Side-chain changes at a nanobody interface with Salinisphaera PilT

The starting design was a nanobody modelled against the twitching motility protein PilT from Salinisphaera, which it met mainly through its CDR1 and CDR3 loops. All structures and binding effects described here were computed, and experiments might show something different.

Target sequence: MIIVDTNVIVAGLITHNPAAPTARLLDAVVSGQVRPLLSAALLDEYRAALLRPKIRKLHGLGEAQIDELLARIVHHAMWREPAASGSSAPDKGDNHLWDMLYAEPAATLVTGDLRLLDTPPFEARVVRVQDYDPDPH

Starting nanobody: QVQLVESGGGLVQSGDSLRLSCTASGRLLPFRKAGWYRQAPGKRRELVADIGINGGTNYADSVKGRFTISRDNTKDTVYLQMNSLKPEDTAVYYCNAKHRFIRLNYWGKGTQVTVSS

The predicted pose of the binder on its target:
Amino acid sequence: MIIVDTNVIVAGLITHNPAAPTARLLDAVVSGQVRPLLSAALLDEYRAALLRPKIRKLHGLGEAQIDELLARIVHHAMWREPAASGSSAPDKGDNHLWDMLYAEPAATLVTGDLRLLDTPPFEARVVRVQDYDPDPH
Amino acid sequence: QVQLVESGGGLVQSGDSLRLSCTASGRLLPFRKAGWYRQAPGKRRELVADIGINGGTNYADSVKGRFTISRDNTKDTVYLQMNSLKPEDTAVYYCNAKHRFIRLNYWGKGTQVTVSS
Repeated sequence: MIIVDTNVIVAGLITHNPAAPTARLLDAVVSGQVRPLLSAALLDEYRAALLRPKIRKLHGLGEAQIDELLARIVHHAMWREPAASGSSAPDKGDNHLWDMLYAEPAATLVTGDLRLLDTPPFEARVVRVQDYDPDPH
Repeated sequence: QVQLVESGGGLVQSGDSLRLSCTASGRLLPFRKAGWYRQAPGKRRELVADIGINGGTNYADSVKGRFTISRDNTKDTVYLQMNSLKPEDTAVYYCNAKHRFIRLNYWGKGTQVTVSS
């Protein structure tokens, strides 16, 4: 089970490197080869980040096209709405990711944020994209 | 916004060569697939050649061995080298690119290729 942080989705969409690990993970998520955990909070964060003016300039997609991308991700996702865990992430805006990890201890959070990588809650698996292997077989 | 701009078309004689170029502008993202279609008067638009993100190529039977598609990701440019041109290659040639993650196609405005006997 995987939780994909917003910065990974953004990086996968805007990268110019066809072999980038973020782009390959986004391929797998869009195709259903990898089925991520999602919540309303995480989906709202994806949409808000992808529609920021500076980010839109980088991917060149409009609102309807971003909604198509998100619909593809949602289609394959495993939906979770965790209770508040009482744990605080390094950034308060990331508390919903900690809540998800407490609710799904077997999950791996994939992120590019060094603060999340350096301070995982309890013994949660928090890894960089290049260290995540979806091994579909 | 991504815009596709074709160049390199023209009038040539049978047996000549032409090189078509298609340049993407506005952003430099890799496409899942990019290629060339052509449409002769009164005919449907047909695939000529395409090239995938991993470099895999596909050709229409009518152009195999004569045409070569290539891609320069550093310039967001796709090339079609057309050798041993025949009058039946006469058409408007359109560049096409397919987005990596969504069902979005980009089309150029086309460039005329005319091959006289």

Residues are numbered sequentially along each chain, not by an antibody scheme. In CDR3, F101 lay against target G12, L13, A23, L26 and D27, and its backbone hydrogen-bonded to target R72. Binder R100 formed a salt bridge with target D27, while binder H99, I102 and R103 lined the target stretch from L61 to R72. In CDR1, L28, L29 and P30 together covered target I14, H16, P18 and H59, and I53 of CDR2 also touched target P18. Each candidate was built from, and compared with, the best design so far, called the reference.

The first candidate combined R32Y, I102V and R103S, and predicted affinity rose. Binder S103 kept the backbone hydrogen bond to target E68, added another hydrogen bond to it, and removed a positive charge from beside target R72. The shorter V102 lost target L61 but retained Q65, E68 and L69, while binder position 32 had no steady contact before or after. The pose also shifted, bringing binder F31 onto target I14 and H16. Relief of charge repulsion was a plausible contributor, although no change was isolated. All three were carried forward.

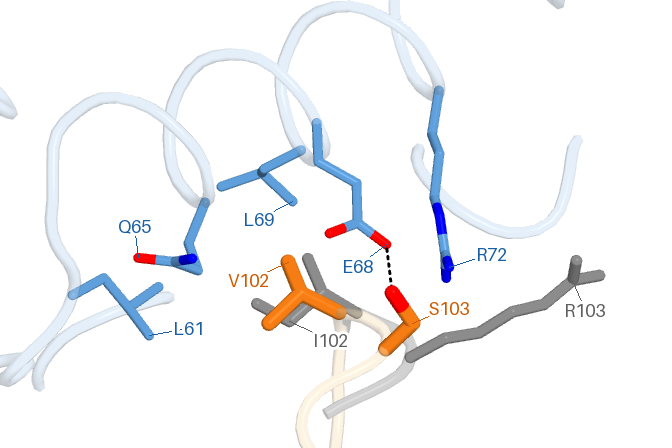
I102V and R103S beside target L61, Q65, E68, L69 and R72, with old side chains in gray, new ones in orange and target residues in blue. Only one of the repeated predictions is pictured each time, with dashes for its possible hydrogen bonds; the text counts only contacts that most of the models share.

With F101W, predicted affinity rose again. Like the phenylalanine in the reference, tryptophan rested against target L13, L26, D27, V30 and L69 and kept the backbone bond to R72, but it also hydrogen-bonded to target D27. An indole offers a broad nonpolar face and an NH donor, which probably suited this hydrophobic patch with its acidic neighbor. This candidate became the reference.

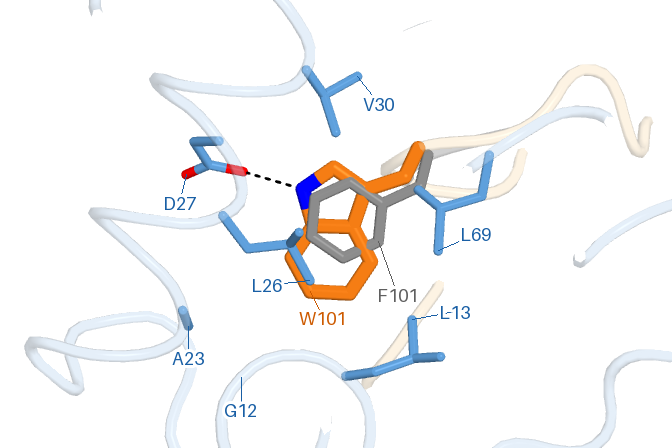
F101W among target L13, A23, L26, D27, V30 and L69.

Pairing W101Y with S103P made predicted affinity fall. Tyrosine reproduced the tryptophan's contacts, including the bond to target D27. Proline, which has neither a backbone NH nor a hydroxyl, still touched target E68 but no longer hydrogen-bonded to it. That loss was a likely cause, though the smaller ring at binder position 101 may also have mattered.

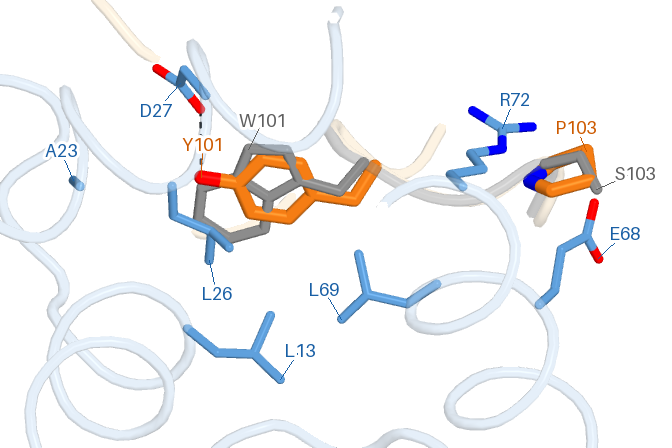
W101Y and S103P with target L13, L26, D27, E68, L69 and R72.

R27T was tried alone, and predicted affinity fell sharply. The arginine had only grazed target H16, and threonine found no steady partner. Nearby, binder L28 moved from target G60 to H16, binder P30 left target H16, and binder F31 traded target I14 for T15. The cost may therefore have come from a rearranged CDR1.

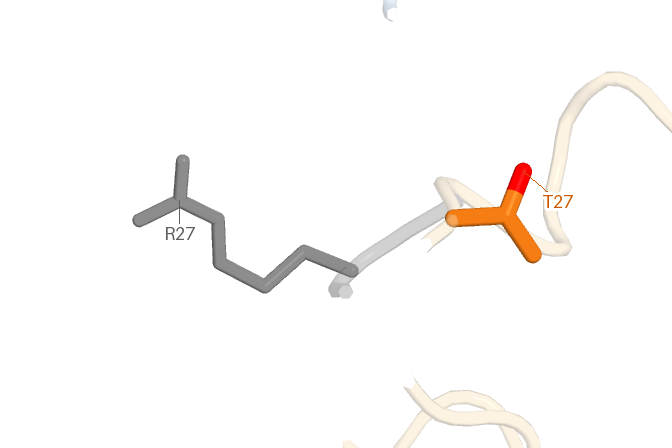
R27T, with the old binder laid onto the new pose and no target residue near enough to draw.

The next candidate carried L104Q, which brought a large fall in predicted affinity. Both side chains lay against target Q65, so the contacts did not explain the result.

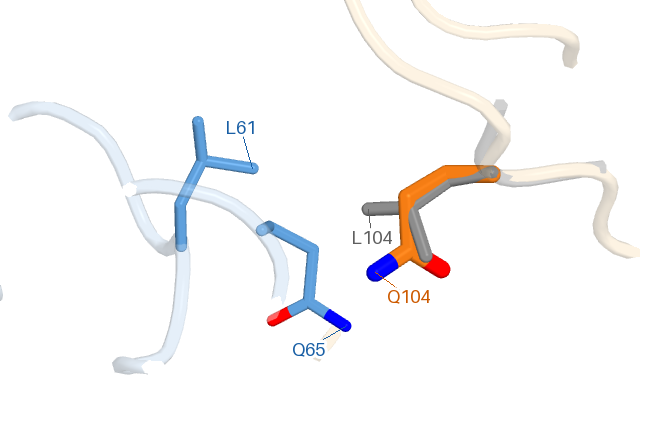
L104Q next to target L61 and Q65.

After V102Y, predicted affinity fell steeply. Valine had fitted against target L61, Q65, E68 and L69 in the reference, whereas the tyrosine variant could not be placed reliably. The ring was probably too bulky for a site that accommodated valine or isoleucine.

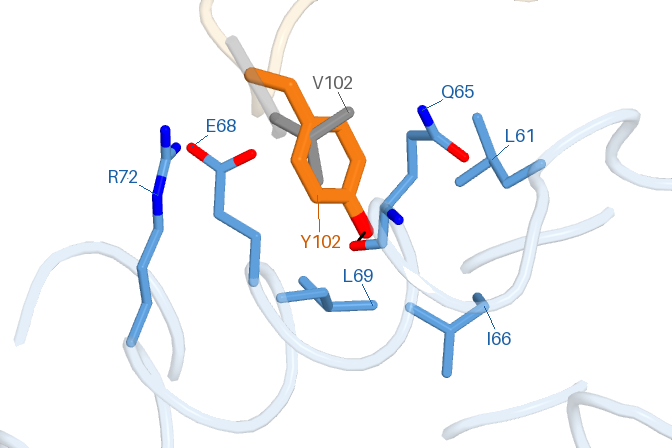
V102Y amid target L61, Q65, I66, E68, L69 and R72.

R100Y and L104S were introduced together, and predicted affinity fell far below that of the reference. Binder R100 had supplied the salt bridge to target D27 and a hydrogen bond to the backbone of target P18, and binder L104 had leaned on target Q65. No dependable pose emerged. Tyrosine cannot replace the charge and serine offers little nonpolar surface, so either change could have been responsible.

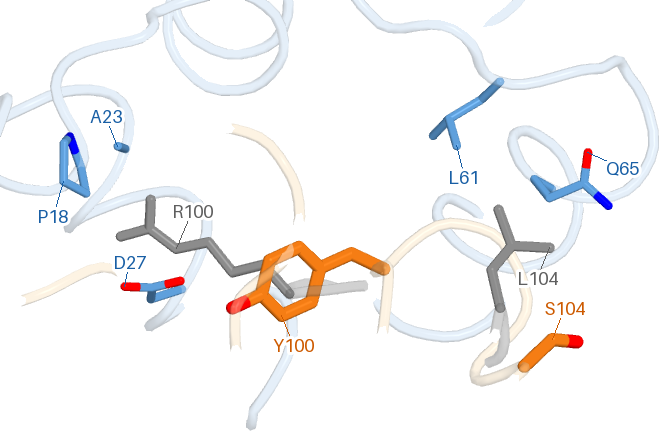
R100Y and L104S laid onto the earlier design's pose, with target P18, A23, D27, L61 and Q65.

For W101E, the fall in predicted affinity was large, and the binding pose was uncertain. Glutamate removed the ring that had covered target L13, L26, V30 and L69 and would have put a negative charge near target D27. Both effects were likely unfavorable.

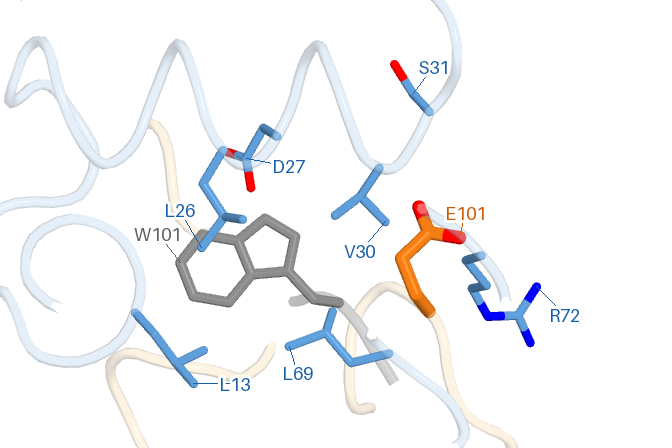
W101E with target L13, L26, D27, V30, L69 and R72.

A candidate with R27F and L28M showed a fall in predicted affinity. Phenylalanine gave up the arginine's faint contact with target H16 without gaining a steady one, and methionine lay on H16 where leucine had lain on target G60. Binder P30 lost target H16, and binder F31 exchanged target H59 for T15. The new hydrophobic side chains appeared to redistribute CDR1 contacts without improving the fit.

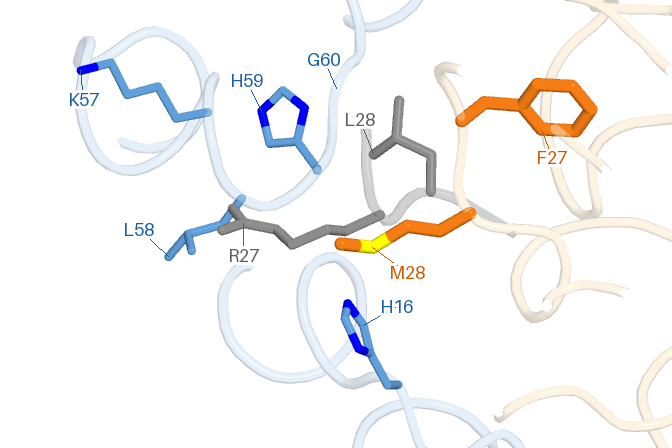
R27F and L28M near target H16, K57, L58, H59 and G60.

F31S left predicted affinity about level. The phenylalanine had contacted target I14, H16 and H59, whereas serine only brushed target L13. Elsewhere, binder S103 gained a hydrogen bond to target R72. Either the ring contributed little or the new bond offset its loss. The reference stayed as it was.

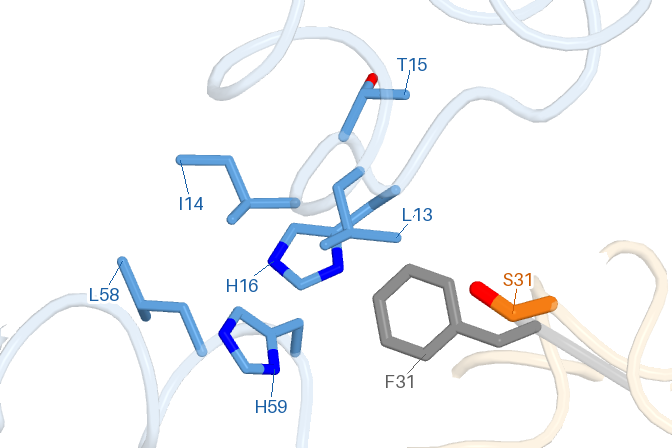
F31S beside target L13, I14, T15, H16, L58 and H59.

When P30R, N54S and R100F were combined, predicted affinity fell sharply. In the reference, binder P30 had rested on target H16, and binder N54 had only skimmed target P18 and A19. The variant had no trustworthy pose. As with the earlier aromatic replacement of binder R100, the charge that paired with target D27 was gone, but the accompanying changes again prevented a firm attribution.

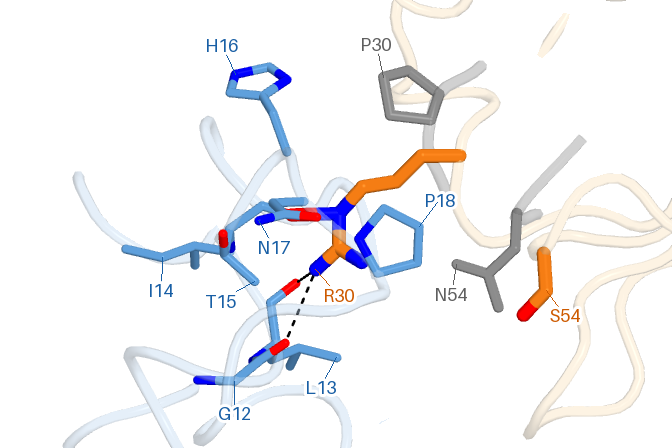
P30R and N54S with the target segment from G12 to P18.

R27T was then paired with F31N, and predicted affinity rose. Binder T27 hydrogen-bonded to the backbone of target H59, and N31 replaced the phenylalanine's packing with a hydrogen bond to the backbone of target L13. Binder L28 moved from target G60 onto I14 and H16, while binder R100 lost its contacts with target P18. This candidate differed from the lone R27T variant only by F31N, so asparagine made the difference in that background, perhaps by seating the loop where both short polar side chains could reach the target backbone. Both changes entered the reference.

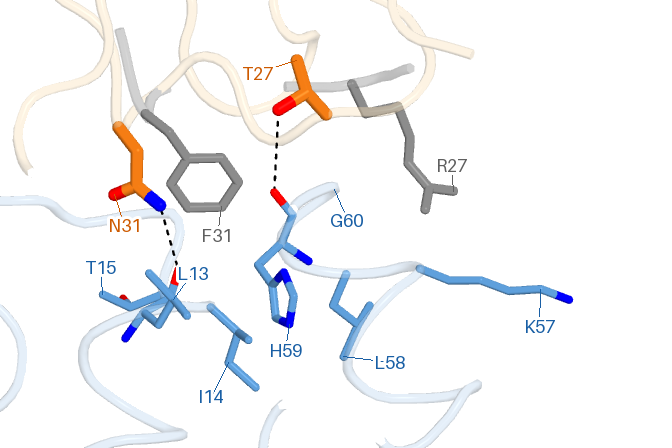
R27T and F31N with target L13, I14, T15, L58, H59 and G60.

G26D together with L104A caused predicted affinity to fall. Binder position 26 remained in marginal contact with target G60, and alanine scarcely reached target Q65, against which leucine had rested. Binder T27 also lost its bond to target H59. Contacts gained by CDR3 with target P18, A23 and L61 apparently did not compensate.

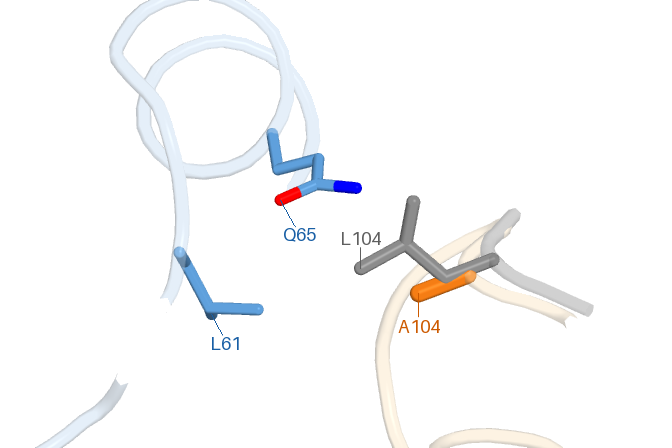
L104A next to target L61 and Q65.

In the candidate bearing G26D, L28S and K33R, predicted affinity also fell. Neither binder D26 nor R33 held a steady contact, and serine only grazed target H16 where leucine had covered both I14 and H16. The bond from binder T27 to target H59 disappeared again, although CDR3 gained contacts with target P18 and A23. Lost leucine packing was one possible cause. Another, shared with the previous candidate, was the removal of a glycine that may have helped shape CDR1.

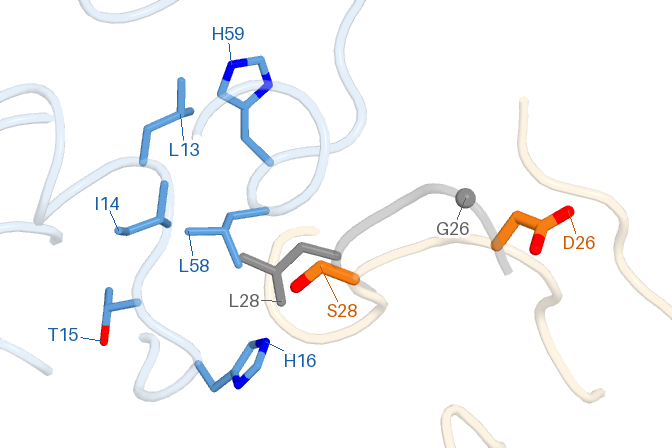
G26D and L28S near target L13, I14, T15, H16, L58 and H59.

With T27I and V102I, predicted affinity was essentially unchanged. Binder I27 had no hydroxyl to bond with target H59 and made no steady contact. Binder I102 reached target L61 as binder H99 lost it, binder L28 gained target H59, and binder R100 recovered target P18. The threonine's bond thus seemed either modest in value or replaceable by other contacts. Neither change was kept.

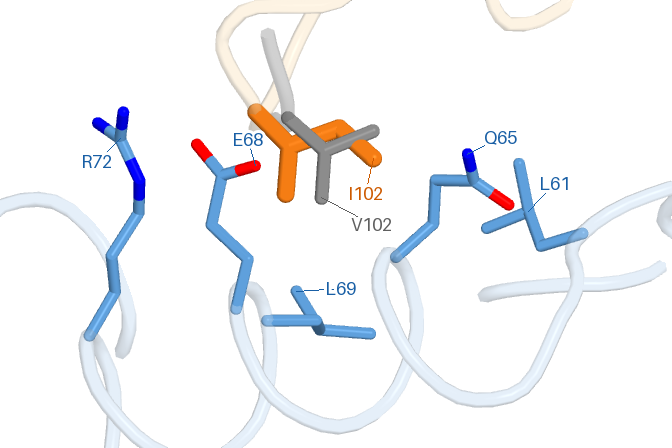
V102I among target L61, Q65, E68, L69 and R72.

The best design overall was the candidate that added R27T and F31N to the earlier R32Y, F101W, I102V and R103S. Its predicted affinity was far above that of the start, and its interface was modelled with moderate confidence.

Final nanobody: QVQLVESGGGLVQSGDSLRLSCTASGTLLPNYKAGWYRQAPGKRRELVADIGINGGTNYADSVKGRFTISRDNTKDTVYLQMNSLKPEDTAVYYCNAKHRWVSLNYWGKGTQVTVSS

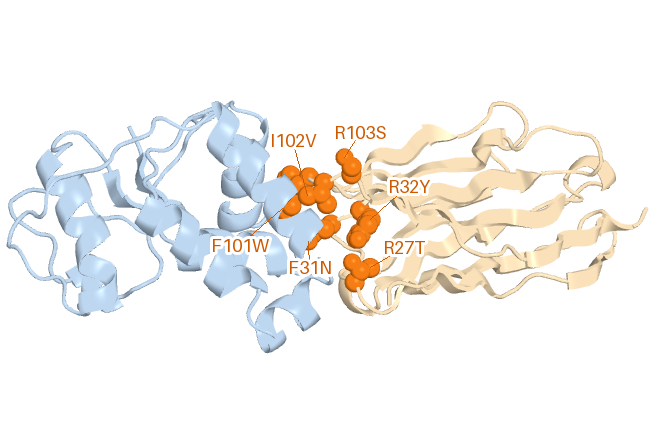
The whole final complex, with the target in pale blue, the binder in pale orange and side chains that differ from the start as orange spheres.

Taken together, the predictions favored a binder anchored through CDR3. At binder position 101 they preferred a large aromatic side chain able to cover target L13, L26, V30 and L69 while donating a hydrogen bond to D27. Around it, the better designs had arginine at 100 facing target D27, valine or isoleucine at 102 along the target's Q65 to L69 helix, a small hydrogen-bonding residue at 103 facing target E68, and leucine at 104 against target Q65. The evidence for binder positions 100 and 103 came only from combined changes. In CDR1, the predictions favored leucine at 28 over target I14 and H16, and asparagine at 31 together with threonine at 27, both bonding to the target backbone. The clearest things to avoid in the binder were an acid at 101, a bulky ring at 102, glutamine at 104, and threonine at 27 while 31 remained phenylalanine. Aspartate at 26, aromatic residues at 100 and proline at 103 were also disfavored, though only ever seen alongside other changes.